Our target was a thioredoxin-dependent peroxiredoxin from bacteria, possibly one domain of the full protein. Enzymes of this family use a reactive cysteine to break down peroxides.

Target sequence: MLKPGDPAPDFELPNADFEVTRLADFTGEKNLVLYFYPKDDTPGCTIEALEFSDLLDEFEKLDTDIVGVSRDNCLSHGNFRDKHGLTIRLVSDIDGTLCEDYFVWREKEAHGEKRMGILRSTFIIDKAGKIAHAIYDVKPK

The site combined strand residues from Glu12 to Arg22, helical residues around Ala24 to Phe26 and Cys74 to Asp82, and nearby loops. It offered greasy surface at Pro14, Phe18, Leu75 and Ile94, acids at Asp17, Glu19 and Asp82, and bases at Arg22 and Arg81.

The binder was an antibody Fv, with a heavy chain (HC) and a light chain (LC), each numbered sequentially from its first residue. Residues marked HC or LC are the binder's; all others are the target's.

Starting design, HC then LC: VH: EVQLVESGGGLVQPGGSLRLSCAASGFTDKSGGMHWVRQAPGKGLEWVGAILISVDESNYADSVKGRFTISADTSKNTAYLQMNSLRAEDTAVYYCARRDWYPRGEEEYYWGQGTLVTVSS VL: DIQMTQSPSSLSASVGDRVTITCRASQVIYKKLAWYQQKPGKAPKLLIYAASRLQSGVPSRFSGSGSGTDFTLTISSLQPEDFATYYCQQLRLGRGTFGQGTKVEIK

Modelled complex:
């Protein structure tokens, strides 16, 4: 489990535009909201993405950028973003390494079955690349 | 010295197949994007498709989707363009191009010198 | 499916002239746009990336502007070596659609 003061685990992941997004894109310049969600274009994930998109201008006033992470591929992220007019950046953790490094790849229970999945979580990473806040098991509202 | 070298071009009959290679040298970063771009004689540039080398995810122009497949071998820093069901309008010089991203929004673009594909009976 | 409409298709200008070339995207591409110069028999050369960022080694007379759907490449004082064809390329969604090209001829 990540705690405030821990170094943020590094990443180098593709985004919806077939570009590479790195933690180093933000370090020394911006704070980062890095949030993990289970799957593109589901009701809860859509609500969360829209709320972050609606607030993006307010975050920019605080020198803060927003990146969403799921295991969906780049084409799925592109469709999700365009379908809902999202303004935030989405990155693809296809092999699940970032989810594991942030301790959000967890056994979950749904309909009496246990399956591995992304525990919805939100992290604030400061300009020094350190975890400022770690919020596990976030509810979509 | 960063270099891209295309190979595999040649003459092929309509309906035939051809595989192009794009070998990259001088790169230390294996996460870049490889693009295929073609130019028919006397015509403009036409994007064919792209692959992110490290994750084997690709996208294609509508004109080639279903006929062309892009793949990559990250251990060899090489991308491939498999062209099937070739048509006369596929005749072009085929370029590969590599697009790399660096922190703070910096980018580098590298182009090969091209390989000619001629589709003719 | 993003279309790029580039204009004009050709132009003639004198050394020292200010030249502008425009591209319009059929949908918003933010700043995901590159400008290239191509001379006959050669691979394209990148001039501008991210709509307005000048590539290293490219003369400062080249500049790019725009965001969203409307983009402009400007050559502030045309030089004899700027005779070439220019292309814009959108780079959103893992695609790389080109404009039709603009041929710049020196009078």
């Amino acid at each position: 489990m990540l705690k405030p003061g821990d170094p943020a685990p590094d990443f180098e992941l593709p985004n919806a535009d077939f570009e590479v997004t790195r933690l180093a894109d933000f370090t020394g310049e911006k704070n980062l909201v890095l949030y993990f969600y289970p799957k593109d274009d589901t009701p809860g994930c859509t609500i969360e993405a829209l709320e972050f998109s609606d607030l993006l201008d307010e975050f920019e006033k605080l020198d803060t950028d927003i990146v969403g992470v799921s295991r969906d591929n780049c084409l799925s992220h592109g469709n999700f973003r365009d379908k809902h007019g999202l303004t935030i950046r989405l990155v693809s953790d296809i092999d699940g390494t970032l989810c594991e490094d942030y301790f959000v790849w967890r056994e979950k229970e749904a309909h009496g079955e246990k399956r591995m999945g992304i525990l919805r979580s939100t992290f604030i990473i400061d300009k020094a690349g350190k975890i400022a806040h770690a919020i596990y098991d976030v509810k979509p509202k | 010295e960063v270099q891209l070298v295309e190979s595999g071009g040649g003459l092929v009959q309509p309906g035939g197949s051809l595989r192009l290679s794009c070998a990259a040298s001088g790169f230390t970063d294996k996460s870049g994007g490889m693009h295929w771009v073609r130019q028919a004689p006397g015509k403009g540039l036409e994007w064919v498709g792209a692959i992110l080398i490290s994750v084997d995810e690709s996208n294609y122009a509508d004109s080639v989707k279903g006929r062309f497949t892009i793949s990559a071998d990250t251990s060899k820093n090489t991308a491939y363009l498999q062209m099937n069901s070739l048509r006369a309008e596929d005749t072009a010089v085929y370029y590969c191009a590599r697009r790399d991203w660096y922190p703070r929004g910096e980018e580098e673009y590298y182009w090969g010198q091209g390989t000619l594909v001629t589709v003719s009976s | 499916d993003i279309q790029m409409t580039q204009s004009p298709s050709s132009l003639s200008a004198s050394v020292g002239d200010r030249v502008t070339i425009t591209c319009r995207a059929s949908q918003v591409i933010y700043k995901k746009l590159a400008w290239y110069q191509q001379k006959p028999g050669k691979a394209p050369k990148l001039l501008i990336y991210a709509a307005s960022r000048l590539q290293s080694g490219v003369p400062s007379r080249f500049s790019g502007s725009g965001s969203g759907t409307d983009f402009t490449l400007t050559i502030s004082s045309l030089q004899p070596e700027d005779f070439a064809t220019y292309y814009c390329q959108q780079l959103r969604l893992g695609r790389g659609t080109f404009g039709q090209g603009t041929k710049v001829e020196i009078k």

No one has measured binding for any of these designs: the structures and the outcomes alike were computed. At each step, mutations were made in the best design so far, which I'll call the incumbent.

## Step 1: HC position 33

The mutation was valine in place of HC Gly33, in CDR-H1. It was predicted to be helpful, and it became part of the incumbent. The glycine had made no steady contact with the target, whereas the valine packed against Phe18. Nearby, HC Leu52 also reached Cys74, and the backbone of HC Arg104 gained a hydrogen bond to Asp25. The likely reason is that a nonpolar side chain gave the aromatic Phe18 a partner it had lacked here.

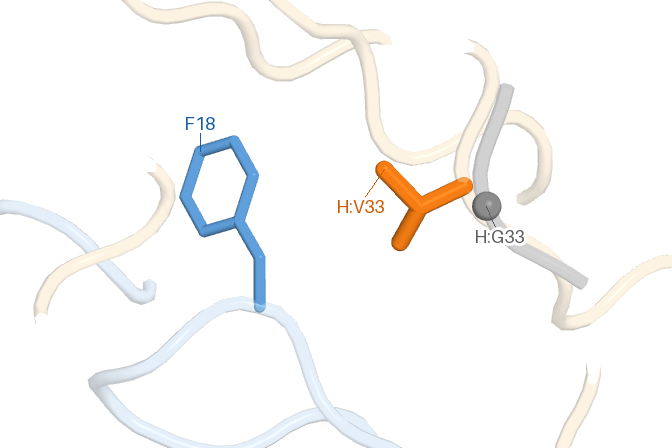
Valine in place of HC Gly33, with the old side chain in gray, the new one in orange and the target's Phe18 in blue. Each close-up shows one of several predicted models, with close polar atoms joined by dashes; only those that persist from model to model count as bonds in the text.

## Step 2: HC position 105, LC positions 91 and 92

Three mutations came together: phenylalanine in place of HC Gly105 in CDR-H3, and, in CDR-L3, phenylalanine in place of LC Leu91 and histidine in place of LC Arg92. The set was predicted to be very harmful, and the incumbent stayed. In the incumbent, LC Arg92 formed a salt bridge with Asp82, though it also sat near the like-charged Arg81. HC Gly105 and LC Leu91 made only slight contact, with Asp25 and Asp17 respectively. The new complex could not be modelled with confidence, so its contacts can't explain the result, nor can blame be divided.

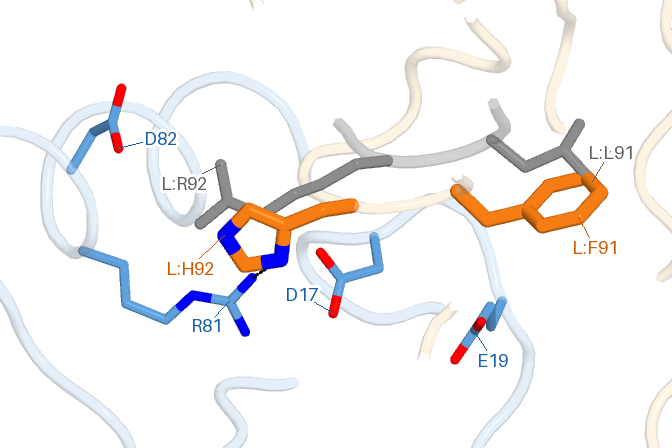
Phenylalanine in place of LC Leu91 and histidine in place of LC Arg92, with the target's Asp17, Glu19, Arg81 and Asp82.

## Step 3: HC position 99

Here glycine was put in place of HC Arg99, in CDR-H3. The modelled interface deteriorated, and the mutation was dropped. HC Arg99 had formed a salt bridge with Glu19; the glycine made no steady contact. HC Trp101 also lost its packing against Glu19 and Val20, and the HC Arg104 backbone lost its bond to Asp25. LC Lys32 gained contact with Asp17, but that evidently did not compensate. The simplest inference is that acidic Glu19 was left without a positive partner at this position.

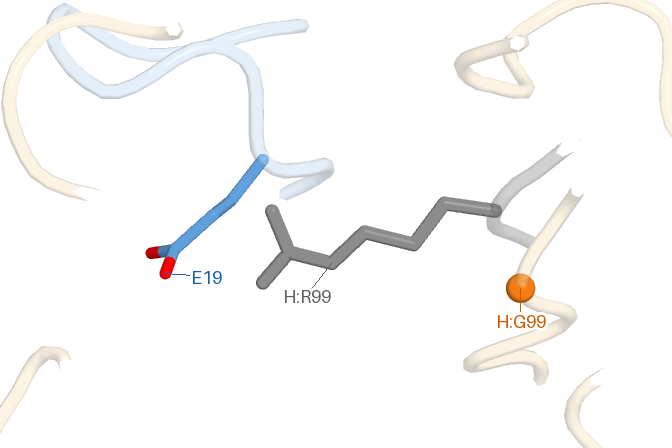
Glycine in place of HC Arg99, with the target's Glu19.

## Step 4: LC position 92

This step tested asparagine in place of LC Arg92, in CDR-L3, on its own. It was predicted to be harmful, so the arginine stayed. The arginine's salt bridge with Asp82 was gone, and the asparagine made a hydrogen bond to Arg81 instead. The change also relieved the crowding of like charges at Arg81, yet the prediction still went the wrong way. Presumably the neutral side chain could not replace the charge pairing with Asp82.

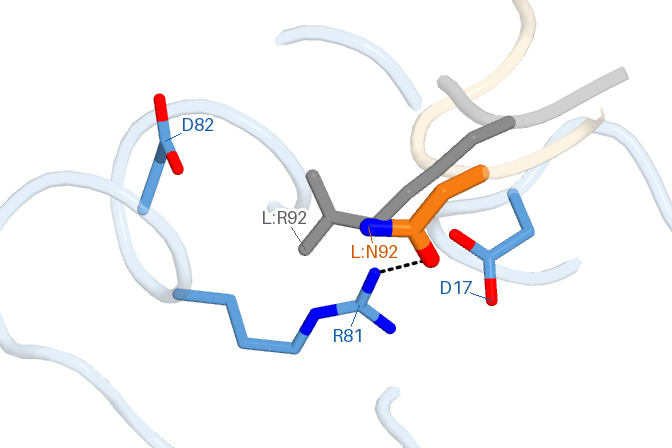
Asparagine in place of LC Arg92, with the target's Asp17, Arg81 and Asp82.

## Step 5: LC position 94

The mutation was serine in place of LC Gly94, also in CDR-L3. The modelled interface deteriorated, and the glycine was kept. In the incumbent, this glycine and Asp17 shared a hydrogen bond, backbone to backbone. The serine lost it and rested against Phe18 instead. LC Leu93 also let go of Gly78, while HC Ala50 gained contact with Phe18. A small polar side chain is not an obvious match for an aromatic ring, which may be why the exchange did not pay.

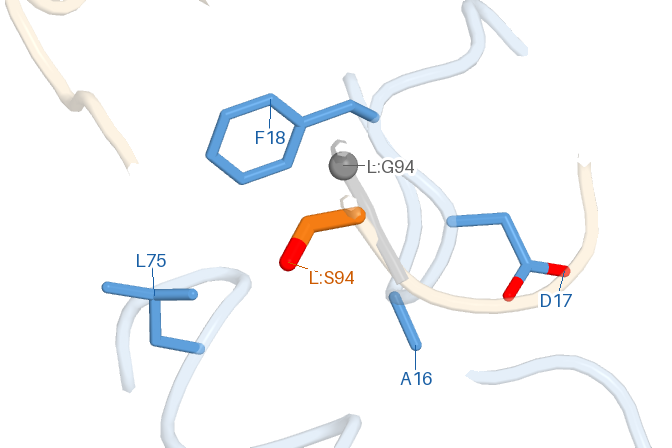
Serine in place of LC Gly94, with the target's Ala16, Asp17, Phe18 and Leu75.

## Step 6: HC position 104 and LC position 93

Two mutations were paired: lysine in place of HC Arg104 in CDR-H3, and asparagine in place of LC Leu93 in CDR-L3. Together they were predicted to be helpful, and both entered the incumbent. HC Lys104 gave up the arginine's salt bridge with Glu29 and its backbone bond to Asp25, but its side chain bonded to the backbone of both Ala24 and Thr27. LC Asn93 kept the backbone hydrogen bond to Asp17 and added side-chain bonds to Arg81 and Asp82, where leucine had only packed against Gly78 and Asp82. A polar side chain plausibly suited that charged pair better, but the two mutations were never separated.

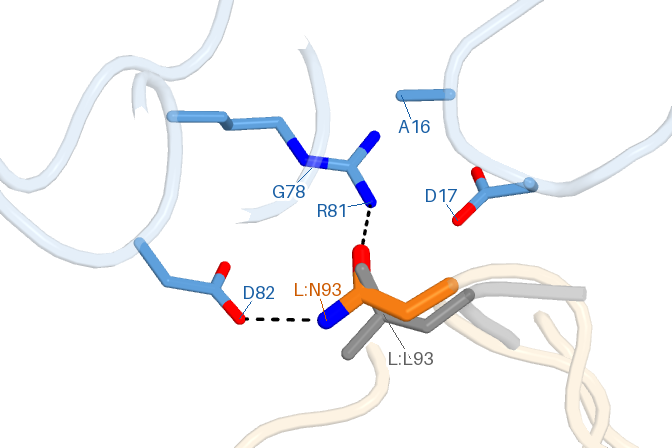
Asparagine in place of LC Leu93, with the target's Ala16, Asp17, Gly78, Arg81 and Asp82.

## Step 7: HC positions 52 and 57, LC position 92

This set put aspartate in place of HC Leu52 and isoleucine in place of HC Glu57, both in CDR-H2, and aspartate in place of LC Arg92. It was predicted to be very harmful and was not carried forward. HC Leu52 had packed against Pro14, Phe18 and Cys74. HC Glu57 had bonded to Asn73 and to the backbone of Cys74 and Leu75, and LC Arg92 had paired with Asp82. With no trustworthy model of the new complex, we can say only that all three swaps reversed the chemical character of a residue in contact with the target.

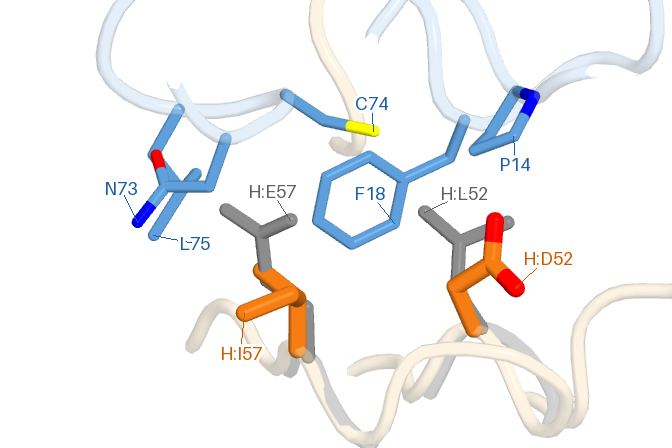
Aspartate in place of HC Leu52 and isoleucine in place of HC Glu57, with the target's Pro14, Phe18, Asn73, Cys74 and Leu75.

## Step 8: LC position 32

Phenylalanine was tried in place of LC Lys32, in CDR-L1. It was predicted to be harmful, and the lysine stayed. The lysine had made salt bridges with both Asp17 and Glu19. The phenylalanine still lay against those two residues but could offer them no charge. This looks like a plain mismatch of an uncharged ring with two acids.

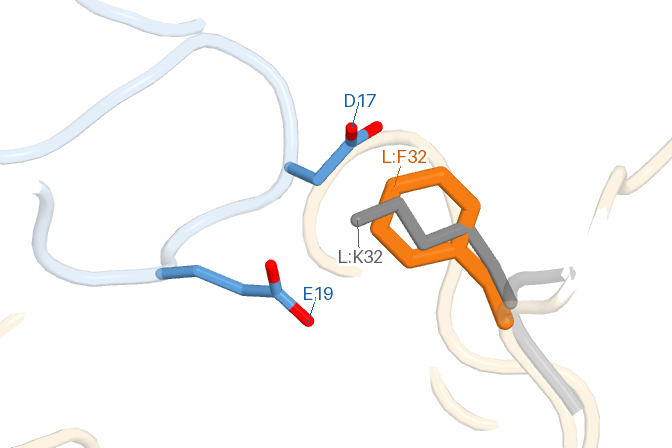
Phenylalanine in place of LC Lys32, with the target's Asp17 and Glu19.

## Step 9: HC position 99, LC positions 92 and 94

The mutations were lysine in place of HC Arg99, valine in place of LC Arg92, and arginine in place of LC Gly94. As a set they were predicted to be very harmful, and the incumbent held. HC Lys99 kept only a slight touch on Glu19, and LC Val92 had no salt bridge with Asp82. LC Arg94 made many new contacts, including hydrogen bonds to the backbone of Ala16 and Cys74, but lost the glycine's backbone pairing with Asp17. The loss of two salt bridges may have outweighed those gains, though no single mutation can be blamed.

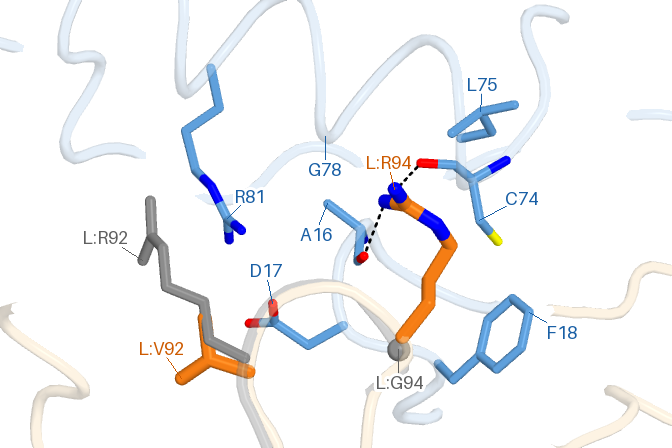
Valine in place of LC Arg92 and arginine in place of LC Gly94, with the target's Ala16, Asp17, Phe18, Cys74, Leu75, Gly78 and Arg81.

## Step 10: HC position 33 and LC position 92

Alanine replaced HC Val33, and glycine replaced LC Arg92. The modelled interface deteriorated, and neither mutation was kept. HC Ala33 still met Phe18, but LC Gly92 left Asp82 without its salt bridge and only grazed Ala16 and Asp17. HC Ser31 lost its hydrogen bond to Glu12, while LC Asn93 gained a backbone pairing with Ala16. The missing charge at LC position 92 is a reasonable suspect, but the smaller side chain at HC position 33 may have contributed.

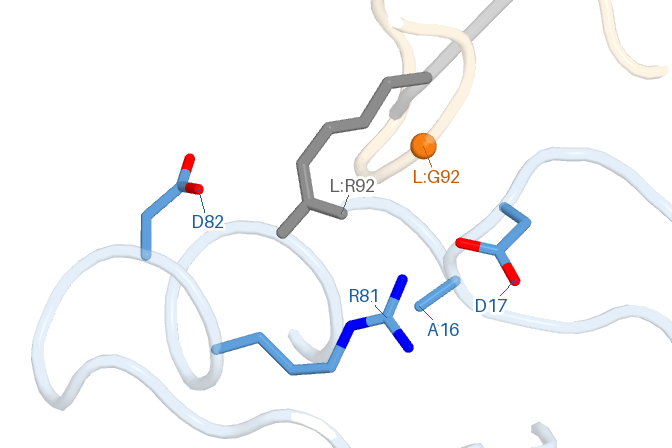
Glycine in place of LC Arg92, with the target's Ala16, Asp17, Arg81 and Asp82.

## Step 11: HC positions 29 and 52

Tyrosine was placed at HC Asp29, in CDR-H1, and phenylalanine at HC Leu52. The pair was predicted to be harmless, with no real change either way, so the incumbent stayed as it was. HC Tyr29 lost the aspartate's salt bridge with Arg22, along with its uneasy closeness to Glu12. HC Phe52 kept Pro14 and Phe18, exchanged Cys74 for Glu19 and Val20, and remained a nonpolar partner for Phe18. Losses and gains may simply have balanced.

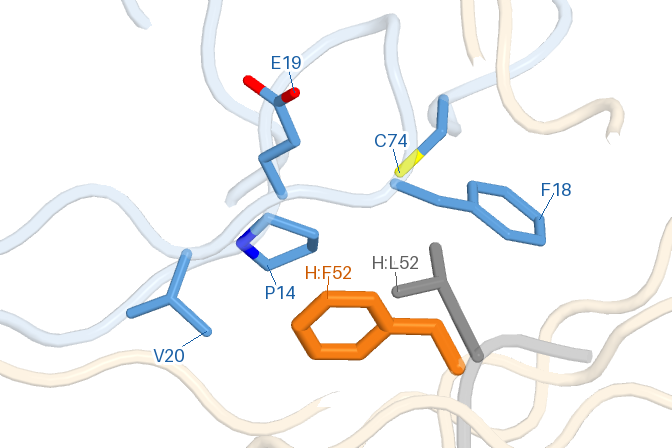
Phenylalanine in place of HC Leu52, with the target's Pro14, Phe18, Glu19, Val20 and Cys74.

## Step 12: HC position 101 and LC position 93

The mutations were leucine in place of HC Trp101, in CDR-H3, and lysine in place of LC Asn93. Together they were predicted to be harmful, and both were dropped. HC Leu101 kept the backbone hydrogen bond to Arg22 and contact with Glu19, but lost Phe18 and Val20. LC Lys93 gained a salt bridge with Asp82 and contacts with Asn79, but no longer bonded to Arg81. The smaller, non-aromatic side chain at HC position 101 may have covered less surface; the pairing leaves that unproven.

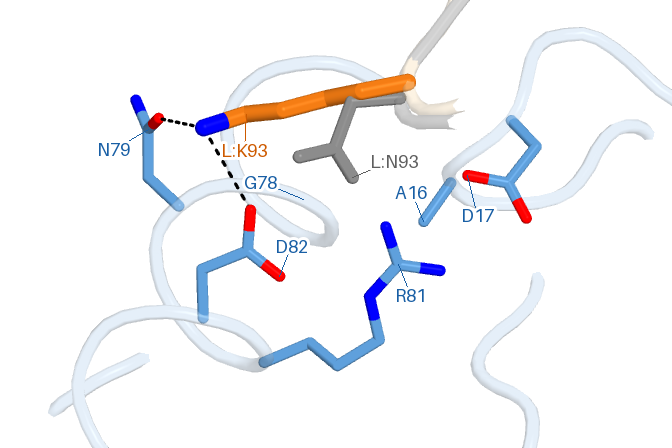
Lysine in place of LC Asn93, with the target's Ala16, Asp17, Gly78, Asn79, Arg81 and Asp82.

## Step 13: HC positions 50 and 102

Leucine went in place of HC Ala50, in CDR-H2, and aspartate in place of HC Tyr102, in CDR-H3. The modelled interface deteriorated, and the incumbent stayed. HC Leu50 packed against Phe18, but HC Val33 lost that same contact, and HC Leu52 and HC Glu57 let go of Cys74 and Leu75 respectively. HC Asp102 kept a slight touch on Arg22 and lost the one on Asp25. Perhaps the larger leucine displaced its neighbors from a surface they already covered.

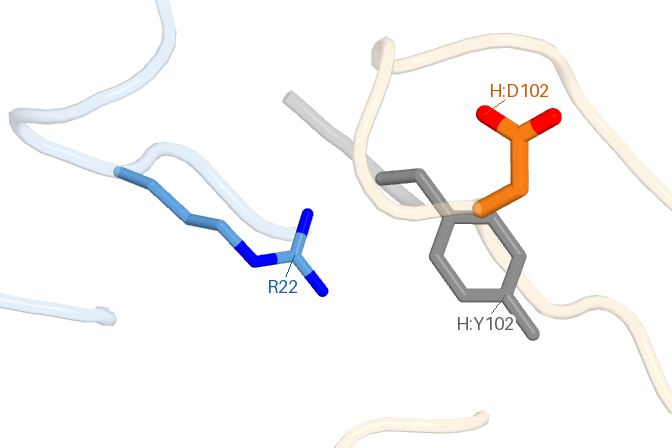
Aspartate in place of HC Tyr102, with the target's Arg22.

## Step 14: HC position 52, LC positions 30 and 32

This step combined glutamate in place of HC Leu52 with two CDR-L1 mutations, phenylalanine in place of LC Tyr30 and tyrosine in place of LC Lys32. It was predicted to be very harmful, and nothing was carried forward. The binder shifted on the target. HC Glu52 bonded to the backbone of Cys74 and Leu75 but no longer met Phe18, and LC Tyr32 had neither of the lysine's salt bridges. HC Asp29 also lost its pairing with Arg22. Putting charge where a greasy residue had been, and removing it beside two acids, is a plausible cause, but the shares are unknown.

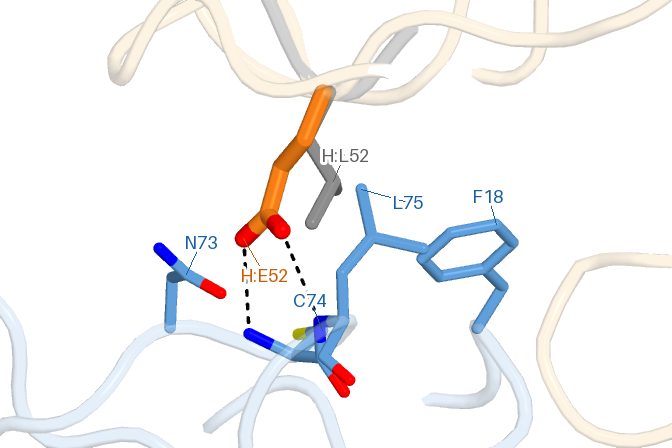
Glutamate in place of HC Leu52, with the old binder laid onto the new pose and the target's Phe18, Asn73, Cys74 and Leu75.

## Step 15: HC positions 31, 55 and 101

Three HC mutations were made: aspartate in place of Ser31 in CDR-H1, threonine in place of Val55 in CDR-H2, and phenylalanine in place of Trp101 in CDR-H3. The set was predicted to be helpful, and all three joined the incumbent. The contacts do not readily explain it. HC Asp31 replaced a hydrogen bond to Glu12 with a nearby like charge, and HC Thr55 kept Pro14 and Ile94. HC Phe101 lost Phe18 but held Glu19, Val20 and the backbone bond to Arg22. HC Lys104 regained a backbone bond to Asp25, one possible contributor.

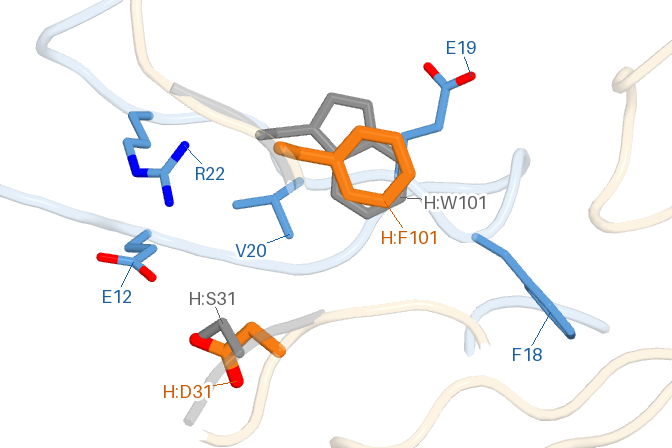
Aspartate in place of HC Ser31 and phenylalanine in place of HC Trp101, with the target's Glu12, Phe18, Glu19, Val20 and Arg22.

## Step 16: HC positions 57 and 104

Alanine was put in place of HC Glu57, and glycine in place of HC Lys104. The pair was predicted to be very harmful, and the incumbent stayed. HC Ala57 still touched Phe18 but lost every hydrogen bond the glutamate had made to Asn73, Cys74 and Leu75. HC Gly104 lost all steady contact, including the bonds to Ala24, Asp25 and Thr27. Removing two polar side chains that had bonded to the target probably explains much of the damage, in proportions we can't assign.

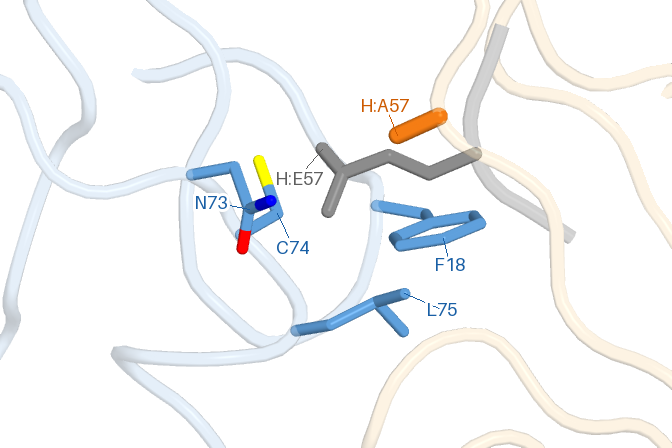
Alanine in place of HC Glu57, with the target's Phe18, Asn73, Cys74 and Leu75.

## Step 17: HC positions 52 and 103, LC position 91

The mutations were valine in place of HC Leu52, lysine in place of HC Pro103 in CDR-H3, and isoleucine in place of LC Leu91. Together they were predicted to be very harmful, and none was kept. HC Val52 held Phe18 and Cys74 and even gained Pro14, while LC Ile91 still made only slight contact. HC Lys103, however, lost the proline's packing against Arg22 and Ala24. A positive charge near Arg22 may have been unwelcome, but the three mutations were not tested apart.

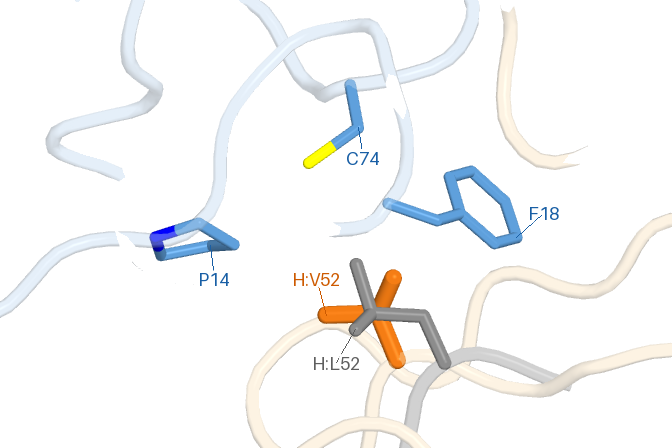
Valine in place of HC Leu52, with the target's Pro14, Phe18 and Cys74.

## Where the design ended

The incumbent from step 15 was the overall best, predicted to be far better than the start. It carried HC Val33, Asp31, Thr55, Phe101 and Lys104, and LC Asn93.

Final design, HC then LC: VH: EVQLVESGGGLVQPGGSLRLSCAASGFTDKDGVMHWVRQAPGKGLEWVGAILISTDESNYADSVKGRFTISADTSKNTAYLQMNSLRAEDTAVYYCARRDFYPKGEEEYYWGQGTLVTVSS VL: DIQMTQSPSSLSASVGDRVTITCRASQVIYKKLAWYQQKPGKAPKLLIYAASRLQSGVPSRFSGSGSGTDFTLTISSLQPEDFATYYCQQLRNGRGTFGQGTKVEIK

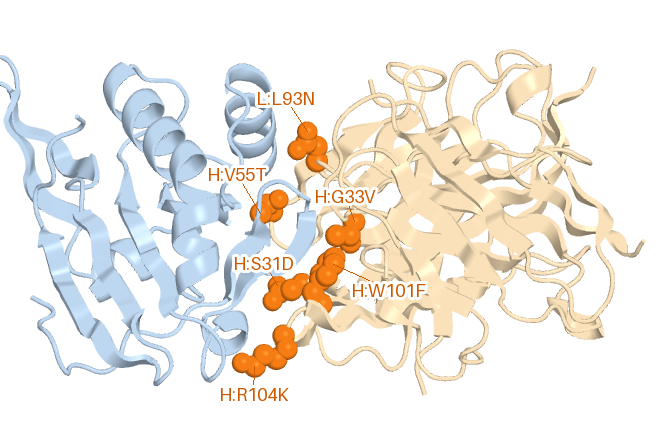
The whole final complex, with the target in pale blue, the binder in pale orange and the side chains that differ from the start as orange spheres.

## What this target wanted from a binder

The predictions favored positive charge facing the acids. HC Arg99 served Glu19, LC Lys32 served Asp17 and Glu19, and LC Arg92 served Asp82. Each lost out when a neutral residue replaced it alone, and no replacement at these positions ever helped.

Around Phe18 they favored nonpolar side chains. Valine at HC position 33 helped by itself. At HC position 52, the sets containing an acid did very badly, while phenylalanine appeared in a harmless pair. Valine there came in a harmful set, so the best size remained unsettled. Filling in at HC position 50 had no support.

Hydrogen bonding mattered at the edges. HC Glu57 reached Asn73, Cys74 and Leu75, and both sets that replaced it were very harmful. Lysine at HC position 104 and asparagine at LC position 93 arrived together in a helpful pair, so their separate worth is unknown. LC Gly94 was best left alone: serine by itself was harmful, and both replacements lost the backbone pairing with Asp17.

At HC position 101, phenylalanine came in a helpful set and leucine in a harmful one, a hint in favor of an aromatic residue. The advice, then, was to keep the charge pairs, keep Phe18 covered with nonpolar side chains, and avoid trading either for new contacts elsewhere.